Recognition of a phage Rus resolvase by a minibinder

A surface built largely from β-strands poses a mixed chemical problem. Its nonpolar side chains lie among charges and backbone groups that water already satisfies, so a partner must compensate for whatever hydration it removes. The Rus Holliday junction resolvase of an uncultured Caudovirales phage presented such a site to a minibinder of 66 residues. All structures and binding effects described here were computed, not measured.

Target sequence: MTFMVQFPIDANPVPKGRPKFSKIGGFVRTYTPRKTSDYETIVRETAKQAMGPTEVLETPVAVYLYIRLPIPKSYPKKRLEACLRGLERPIKKPDIDNLAKSVLDGLNGVVYVDDGQIVSLHVTKVYSSAPGVDVLIKEELP

Starting binder: QNLDEEYLAMLIVLMKDGSPRPVFATITRRRANRIRRAIEKGDLVPVTFPDGTVRDVVIVGLELLN

Structure prediction before any mutation:
Amino acid sequence: MTFMVQFPIDANPVPKGRPKFSKIGGFVRTYTPRKTSDYETIVRETAKQAMGPTEVLETPVAVYLYIRLPIPKSYPKKRLEACLRGLERPIKKPDIDNLAKSVLDGLNGVVYVDDGQIVSLHVTKVYSSAPGVDVLIKEELP
Amino acid sequence: QNLDEEYLAMLIVLMKDGSPRPVFATITRRRANRIRRAIEKGDLVPVTFPDGTVRDVVIVGLELLN
């Protein structure tokens, strides 16, 4: 009855970068930096595979993101262990909203037509030895 | 309470390398109660992963999302 899909994106999370500006033929245009667009392609291809034959949703959806950030390699062993145990949480950049946005933009046209369909969004970021993003999308039917 | 009522849940499971990972599932309150007891005892619980495989895993956390 209610559609639901979950899948991991097993690539280092990339936050949405600020749009960049270029001047082409006397006009200012905005564009997405290449690193962000490559990541959104990975998200899109992963989601496409997870959707299988299911067509893009046009209904309200809830989205859950569990973001696994790499632990800085400079951390001493005691601090690394604290990160692995969840005793230290990532409180520096990248910002959680930018991390979420790159994933949500990658899902456009594959899981849902537009991220405007998202009526509930839950996002968590943690440190992990296995960086990535775990995604759940669920229809929120009345 | 209604033990047959279903909830979307996030299960935090331990992978082979010891890292925690979420698995989302729709479970009854009855099943949630069984999982809470299994967490306490450290018992293995069969869980269906996103790739469709069923694995016996240690669950270390349970959160009902709705």

The starting design, which served as the first lead, met the target mainly through its second strand, using Arg21, Pro22 and Phe24. Binder Leu8, on the first strand, rested against target Tyr64, Leu136 and Lys138.

The first variant combined R21D and P50F. Binder Arg21 had formed salt bridges with target Asp10 and Asp134 while lying against the like-charged Arg68, and Pro50, in a loop, had touched target Gln6. The pair was predicted to be severely damaging, and no reliable binding mode emerged. A carboxylate between two aspartates plausibly caused repulsion, although the phenylalanine may have contributed.

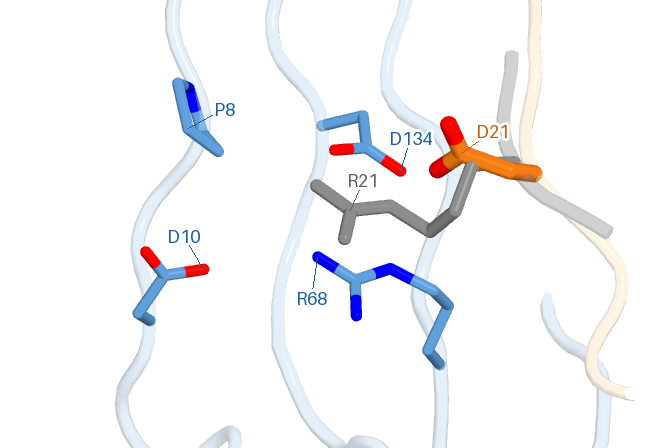
R21D is shown with the old side chain gray, the new one orange, and target Pro8, Asp10, Arg68 and Asp134 blue. Here and below, any dashes link polar atoms that lie close in one sampled model; the text counts only contacts that most of the models share.

F24T replaced a binder residue that packed against target Gln6, Tyr64 and Leu136 and made a backbone hydrogen bond to Gln6. The predicted effect was strongly negative. The binder could not be placed with confidence, probably because threonine was too short to cover that patch.

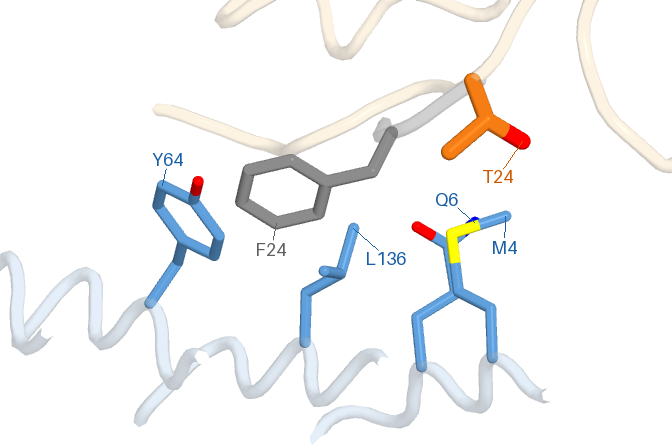
F24T is shown with target Met4, Gln6, Tyr64 and Leu136.

F24S exchanged the same ring for serine. This variant underperformed badly in silico and also lacked a dependable pose. Since both replacements retained the backbone groups, the loss of nonpolar surface was the likelier cause.

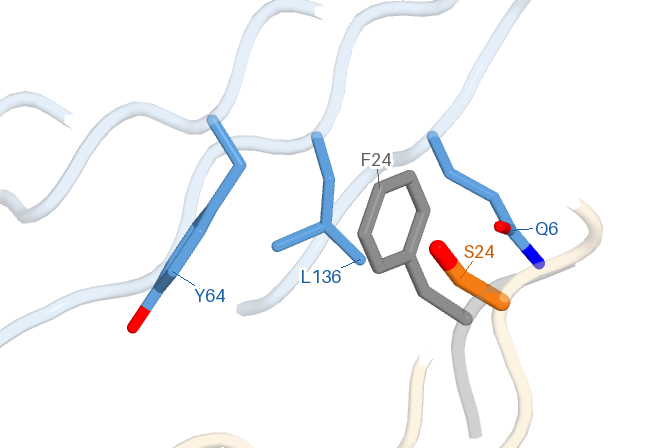
F24S appears beside target Gln6, Tyr64 and Leu136.

R21Q put a neutral amide in place of the arginine bridging the two target aspartates. It was expected to hurt greatly, and the modelled complex became uncertain. Glutamine can still donate hydrogen bonds, which suggested that arginine's charge or reach mattered.

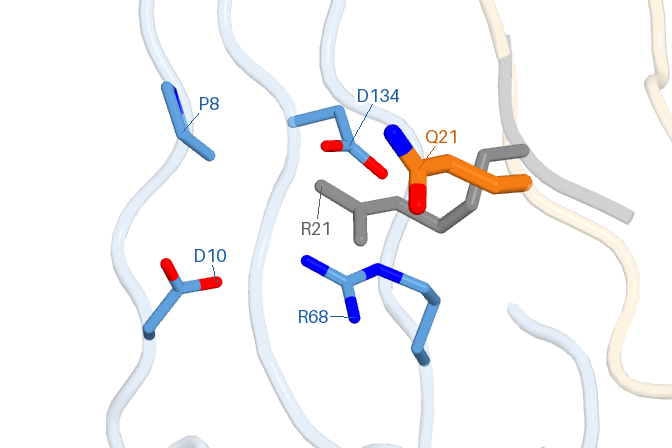
R21Q is drawn with target Pro8, Asp10, Arg68 and Asp134.

N66E altered the binder's terminal residue, which had only grazed target Lys138. The substitution was predicted to be tolerated, without benefit, and was not kept. Glu66 formed a salt bridge with Lys138 but also approached target Glu140, so attraction and repulsion may have cancelled.

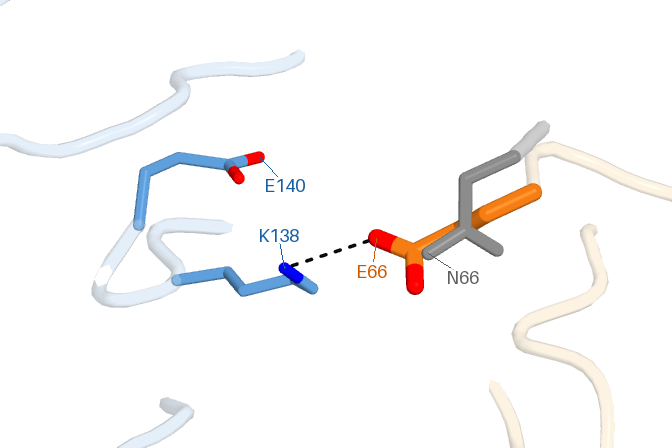
N66E is shown with target Lys138 and Glu140.

P20W and T26V came together on the binder's second strand, where Pro20 had no persistent contact and Thr26 brushed target Met4. The variant outperformed the starting design in silico and became the current lead. Trp20 lay against target Arg85, while Val26 still scarcely reached Met4. An indole ring suits an arginine neighbor, and valine suits a strand, but neither substitution could be credited separately.

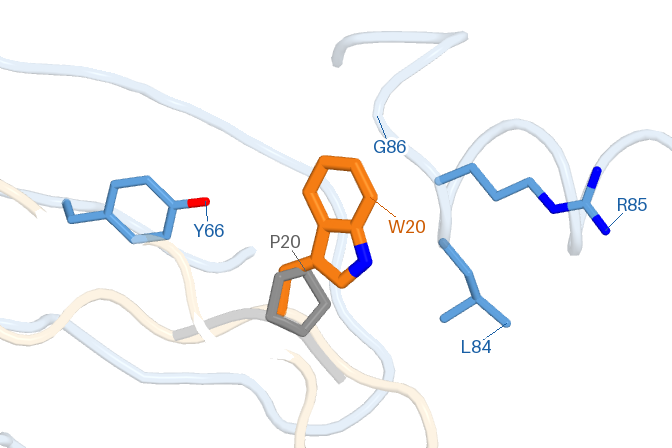
P20W appears with target Tyr66, Leu84, Arg85 and Gly86.

M10E changed a methionine on the binder's first strand that had rested on target Tyr66. The predicted effect was sharply negative, with no credible bound arrangement. The cost of partly burying a carboxylate against an aromatic ring offered a likely explanation.

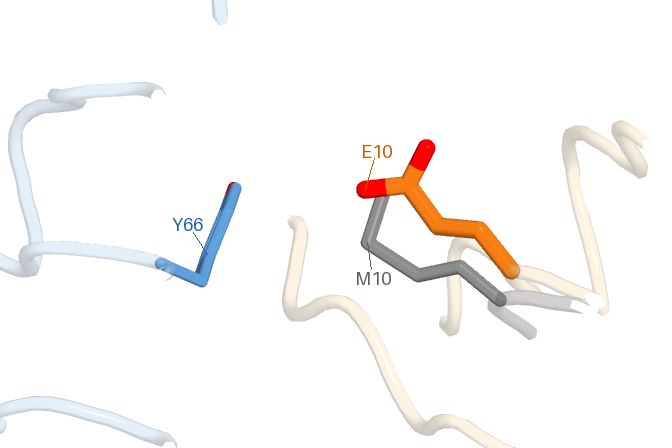
M10E is drawn beside target Tyr66.

F24Y added a hydroxyl to the ring covering target Gln6, Tyr64 and Leu136. Its predicted effect was neutral, and phenylalanine stayed. Tyr24 preserved the backbone hydrogen bond and the packing on Gln6 and Leu136, though not on Tyr64, so an aromatic ring apparently supplied most of what was needed.

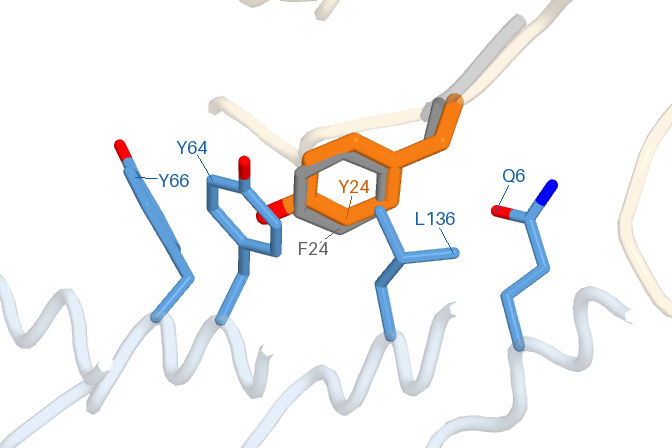
F24Y is shown with target Gln6, Tyr64, Tyr66 and Leu136.

F24W offered the same patch a fused ring system. It was predicted to be advantageous and entered the current lead. Trp24 kept all of phenylalanine's contacts and added target Tyr66, Asp134 and Val135, while binder Met10 lost its packing on Tyr66. The broader coverage probably outweighed that loss.

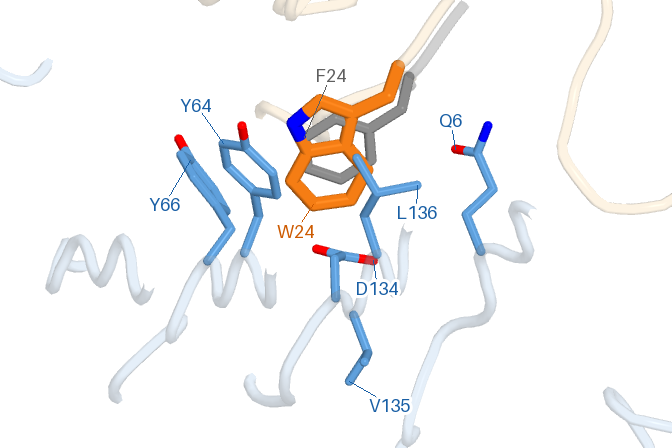
F24W appears with target Gln6, Tyr64, Tyr66, Asp134, Val135 and Leu136.

R21Y and V26I replaced the binder's salt-bridging arginine and the valine at the fringe of target Met4. Together they were expected to hurt severely, and no trustworthy pose was found. Given the result for R21Q, losing arginine was the stronger suspect, although isoleucine's role remained unresolved.

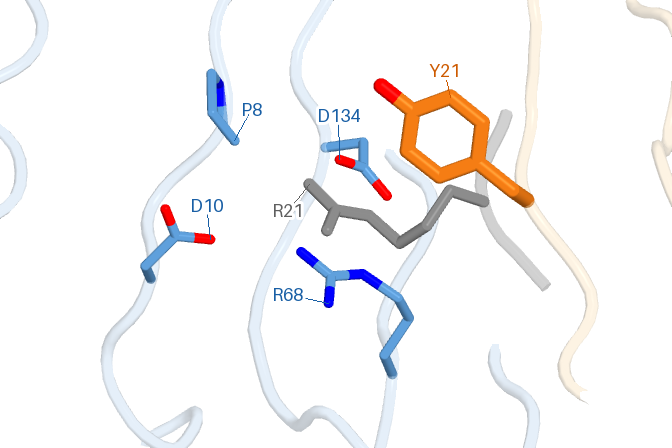
R21Y is shown with target Pro8, Asp10, Arg68 and Asp134.

W20L and P22Y removed the indole from target Arg85 and the proline from target Tyr66 and Asp134. The variant underperformed the current lead in silico. In a shifted pose, Leu20 merely skimmed target Ser129 and Ala130, while Tyr22 kept proline's partners, reached target Arg68 and hydrogen-bonded to Ser128. Binder Met10 gained packing on Tyr66 and Asp134, and Trp24 a hydrogen bond to the Asp134 backbone. However, binder Ile12 left Tyr66, and Arg21 lost its bridge to Asp10. The new contacts seemingly did not repay those displaced.

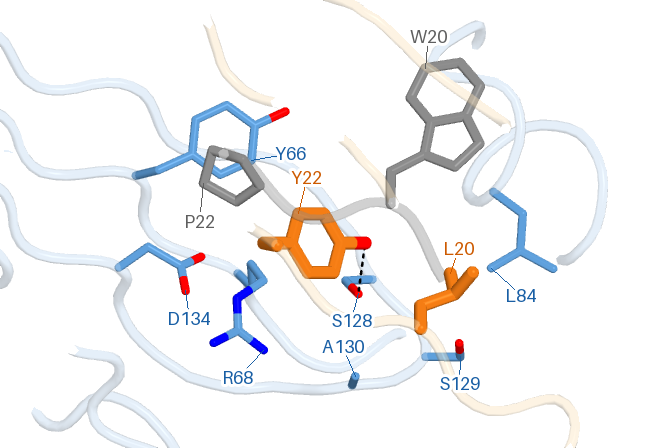
P22Y and W20L are drawn with target Tyr66, Arg68, Ser128, Ser129, Ala130 and Asp134.

S19V changed a second-strand serine in glancing contact with target Ser128, Ser129 and Ala130. It was predicted to be tolerated but left the current lead in place. Val19 packed against Ala130, and binder Leu65 reached target His122, additions perhaps too peripheral to matter.

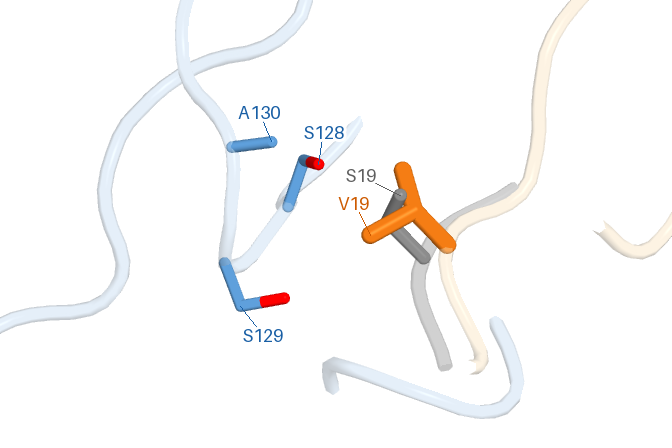
S19V is shown with target Ser128, Ser129 and Ala130.

M10L and S19N altered that serine together with binder Met10, by then only lightly touching target Tyr66. The predicted effect was negative. Leu10 had no lasting contact, whereas Asn19 hydrogen-bonded to target Ser128 and Ser129, including the latter's backbone. Such bonds may only have replaced bonds to water, and the decline could not be assigned to either substitution.

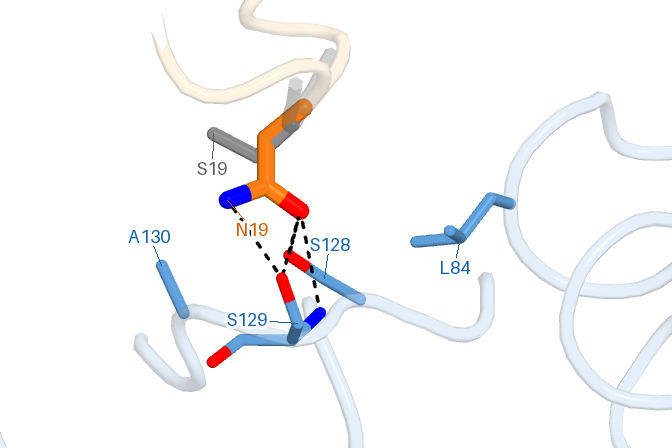
S19N appears with target Leu84, Ser128, Ser129 and Ala130.

R21W placed an indole where arginine had paired with target Asp10 and Asp134. It was predicted to be highly damaging. Trp21 packed against target Arg68 and Ala130, but both salt bridges disappeared, as did binder Pro50's contact with target Gln6. Packing apparently could not substitute for charge here.

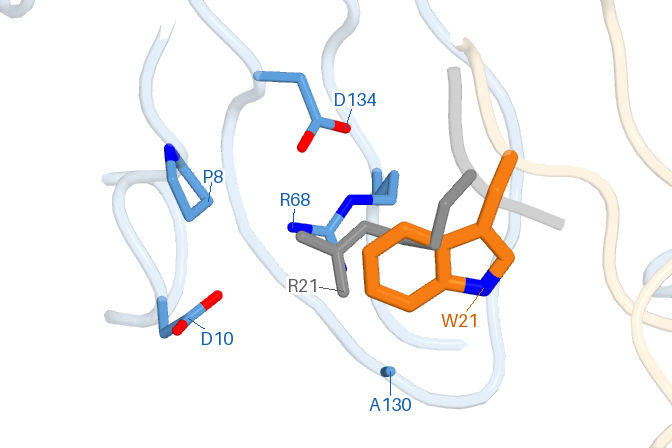
R21W is drawn with target Pro8, Asp10, Arg68, Ala130 and Asp134.

V45A and P50D changed a third-strand valine with no regular target contact and the loop proline resting on target Gln6. The pair was expected to hurt. Asp50 still touched Gln6 and Ala45 remained uninvolved, so the contacts did not explain the result.

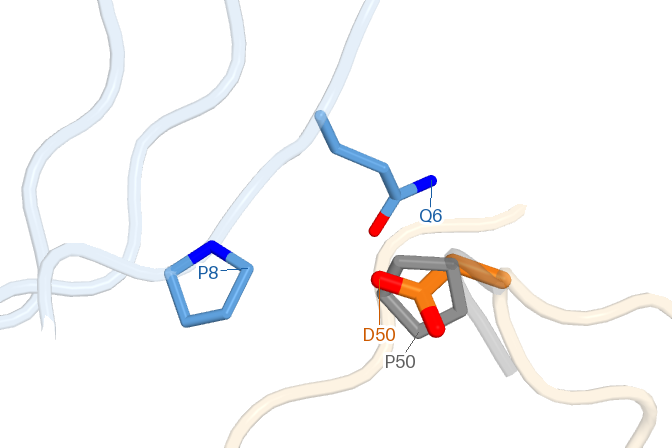
P50D is shown with target Gln6 and Pro8.

P22L replaced the binder proline lying against target Tyr66 and Asp134. This variant underperformed by a wide margin in silico. Leu22 kept both contacts and added a backbone hydrogen bond to Asp134, and binder Pro50 reached target Pro8. Yet binder Leu8 and Ile12 lost target Tyr64 and Tyr66, respectively, and Arg21 lost its bridge to Asp134. The branched side chain may have wedged the first strand away.

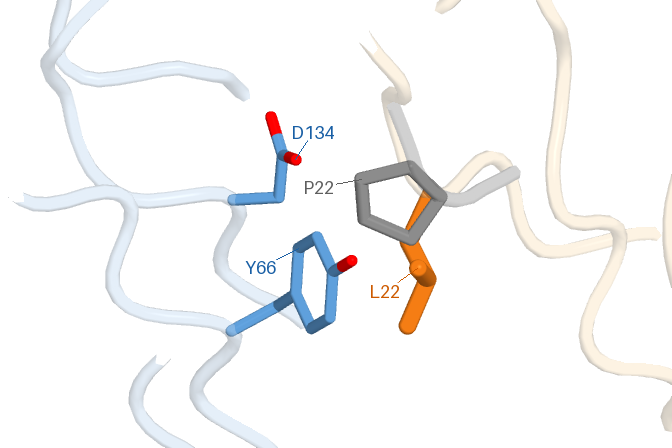
P22L appears beside target Tyr66 and Asp134.

P22A gave the same position, next to target Tyr66 and Asp134, a methyl side chain. It was expected to help, and the variant became the current lead. Ala22 kept both contacts and made the backbone hydrogen bond to Asp134, while binder Trp20 gained target Gly86 and Pro50 gained target Pro8. The Arg21 bridge to Asp134 was again lost, but the first strand's packing survived. Alanine probably supplied the backbone NH that proline lacks without leucine's crowding.

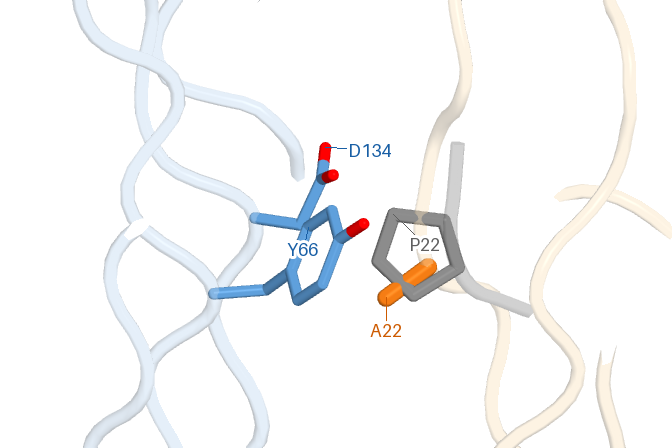
P22A appears beside target Tyr66 and Asp134.

G18H added a side chain where the binder's second strand just reached target Ser129. The predicted effect was negligible, and glycine was retained. His18 remained equally marginal, presumably too remote to contribute.

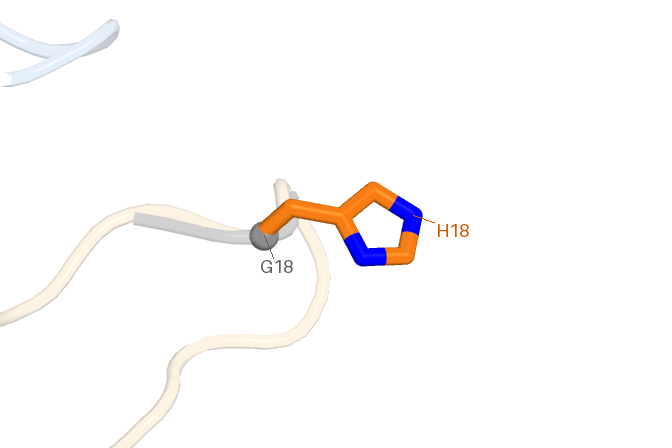
G18H is shown with no target residue near enough to draw.

V23G removed a second-strand side chain in faint contact with target Gln6. It was predicted to be damaging. Gly23 still grazed Gln6, but binder Pro50 lost its packing on target Gln6 and Pro8, suggesting that valine had supported the strand or that loop.

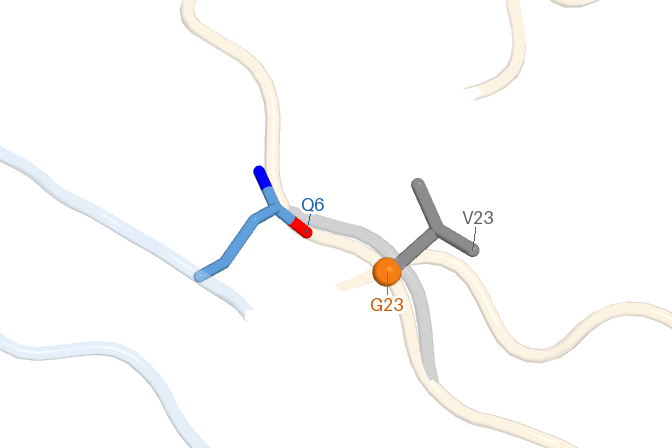
V23G is drawn with target Gln6.

The best design therefore carried P20W, P22A, F24W and T26V. It far outperformed the starting binder in silico, with a confidently modelled interface.

Final binder: QNLDEEYLAMLIVLMKDGSWRAVWAVITRRRANRIRRAIEKGDLVPVTFPDGTVRDVVIVGLELLN

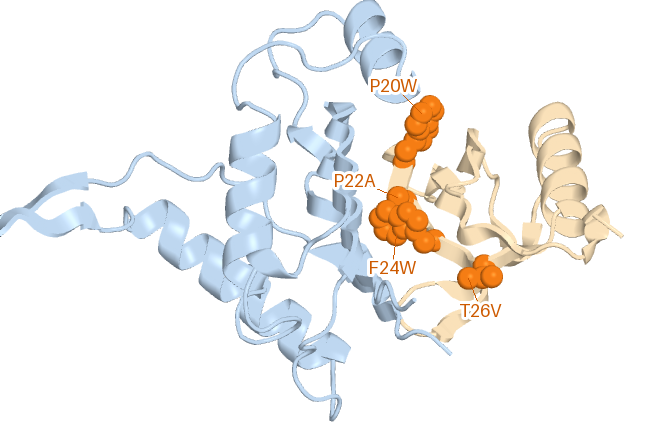
The final complex shows the target in pale blue, the binder in pale orange and the substituted side chains as orange spheres.

Overall, the predictions favored a second binder strand with distinct chemistry at neighboring positions. Position 24 called for an aromatic ring, preferably tryptophan, over target Gln6, Tyr64 and Leu136. Position 21 called for arginine, whose bridge to target Asp10 persisted while that to Asp134 appeared dispensable. Position 22 did best with a small residue able to hydrogen-bond through its backbone to Asp134. Trp20 and Val26, finally resting on target Arg85 and Met4, were favored as a pair, and binder Leu8, Ile12, Pro50 and Leu65 supplied the surrounding nonpolar contacts.

The predictions argued against small polar residues at binder position 24, loss of the charge at 21, leucine at 22, glutamate at 10 and glycine at 23. Variants that added polar contacts at the rim brought no predicted gain in binding.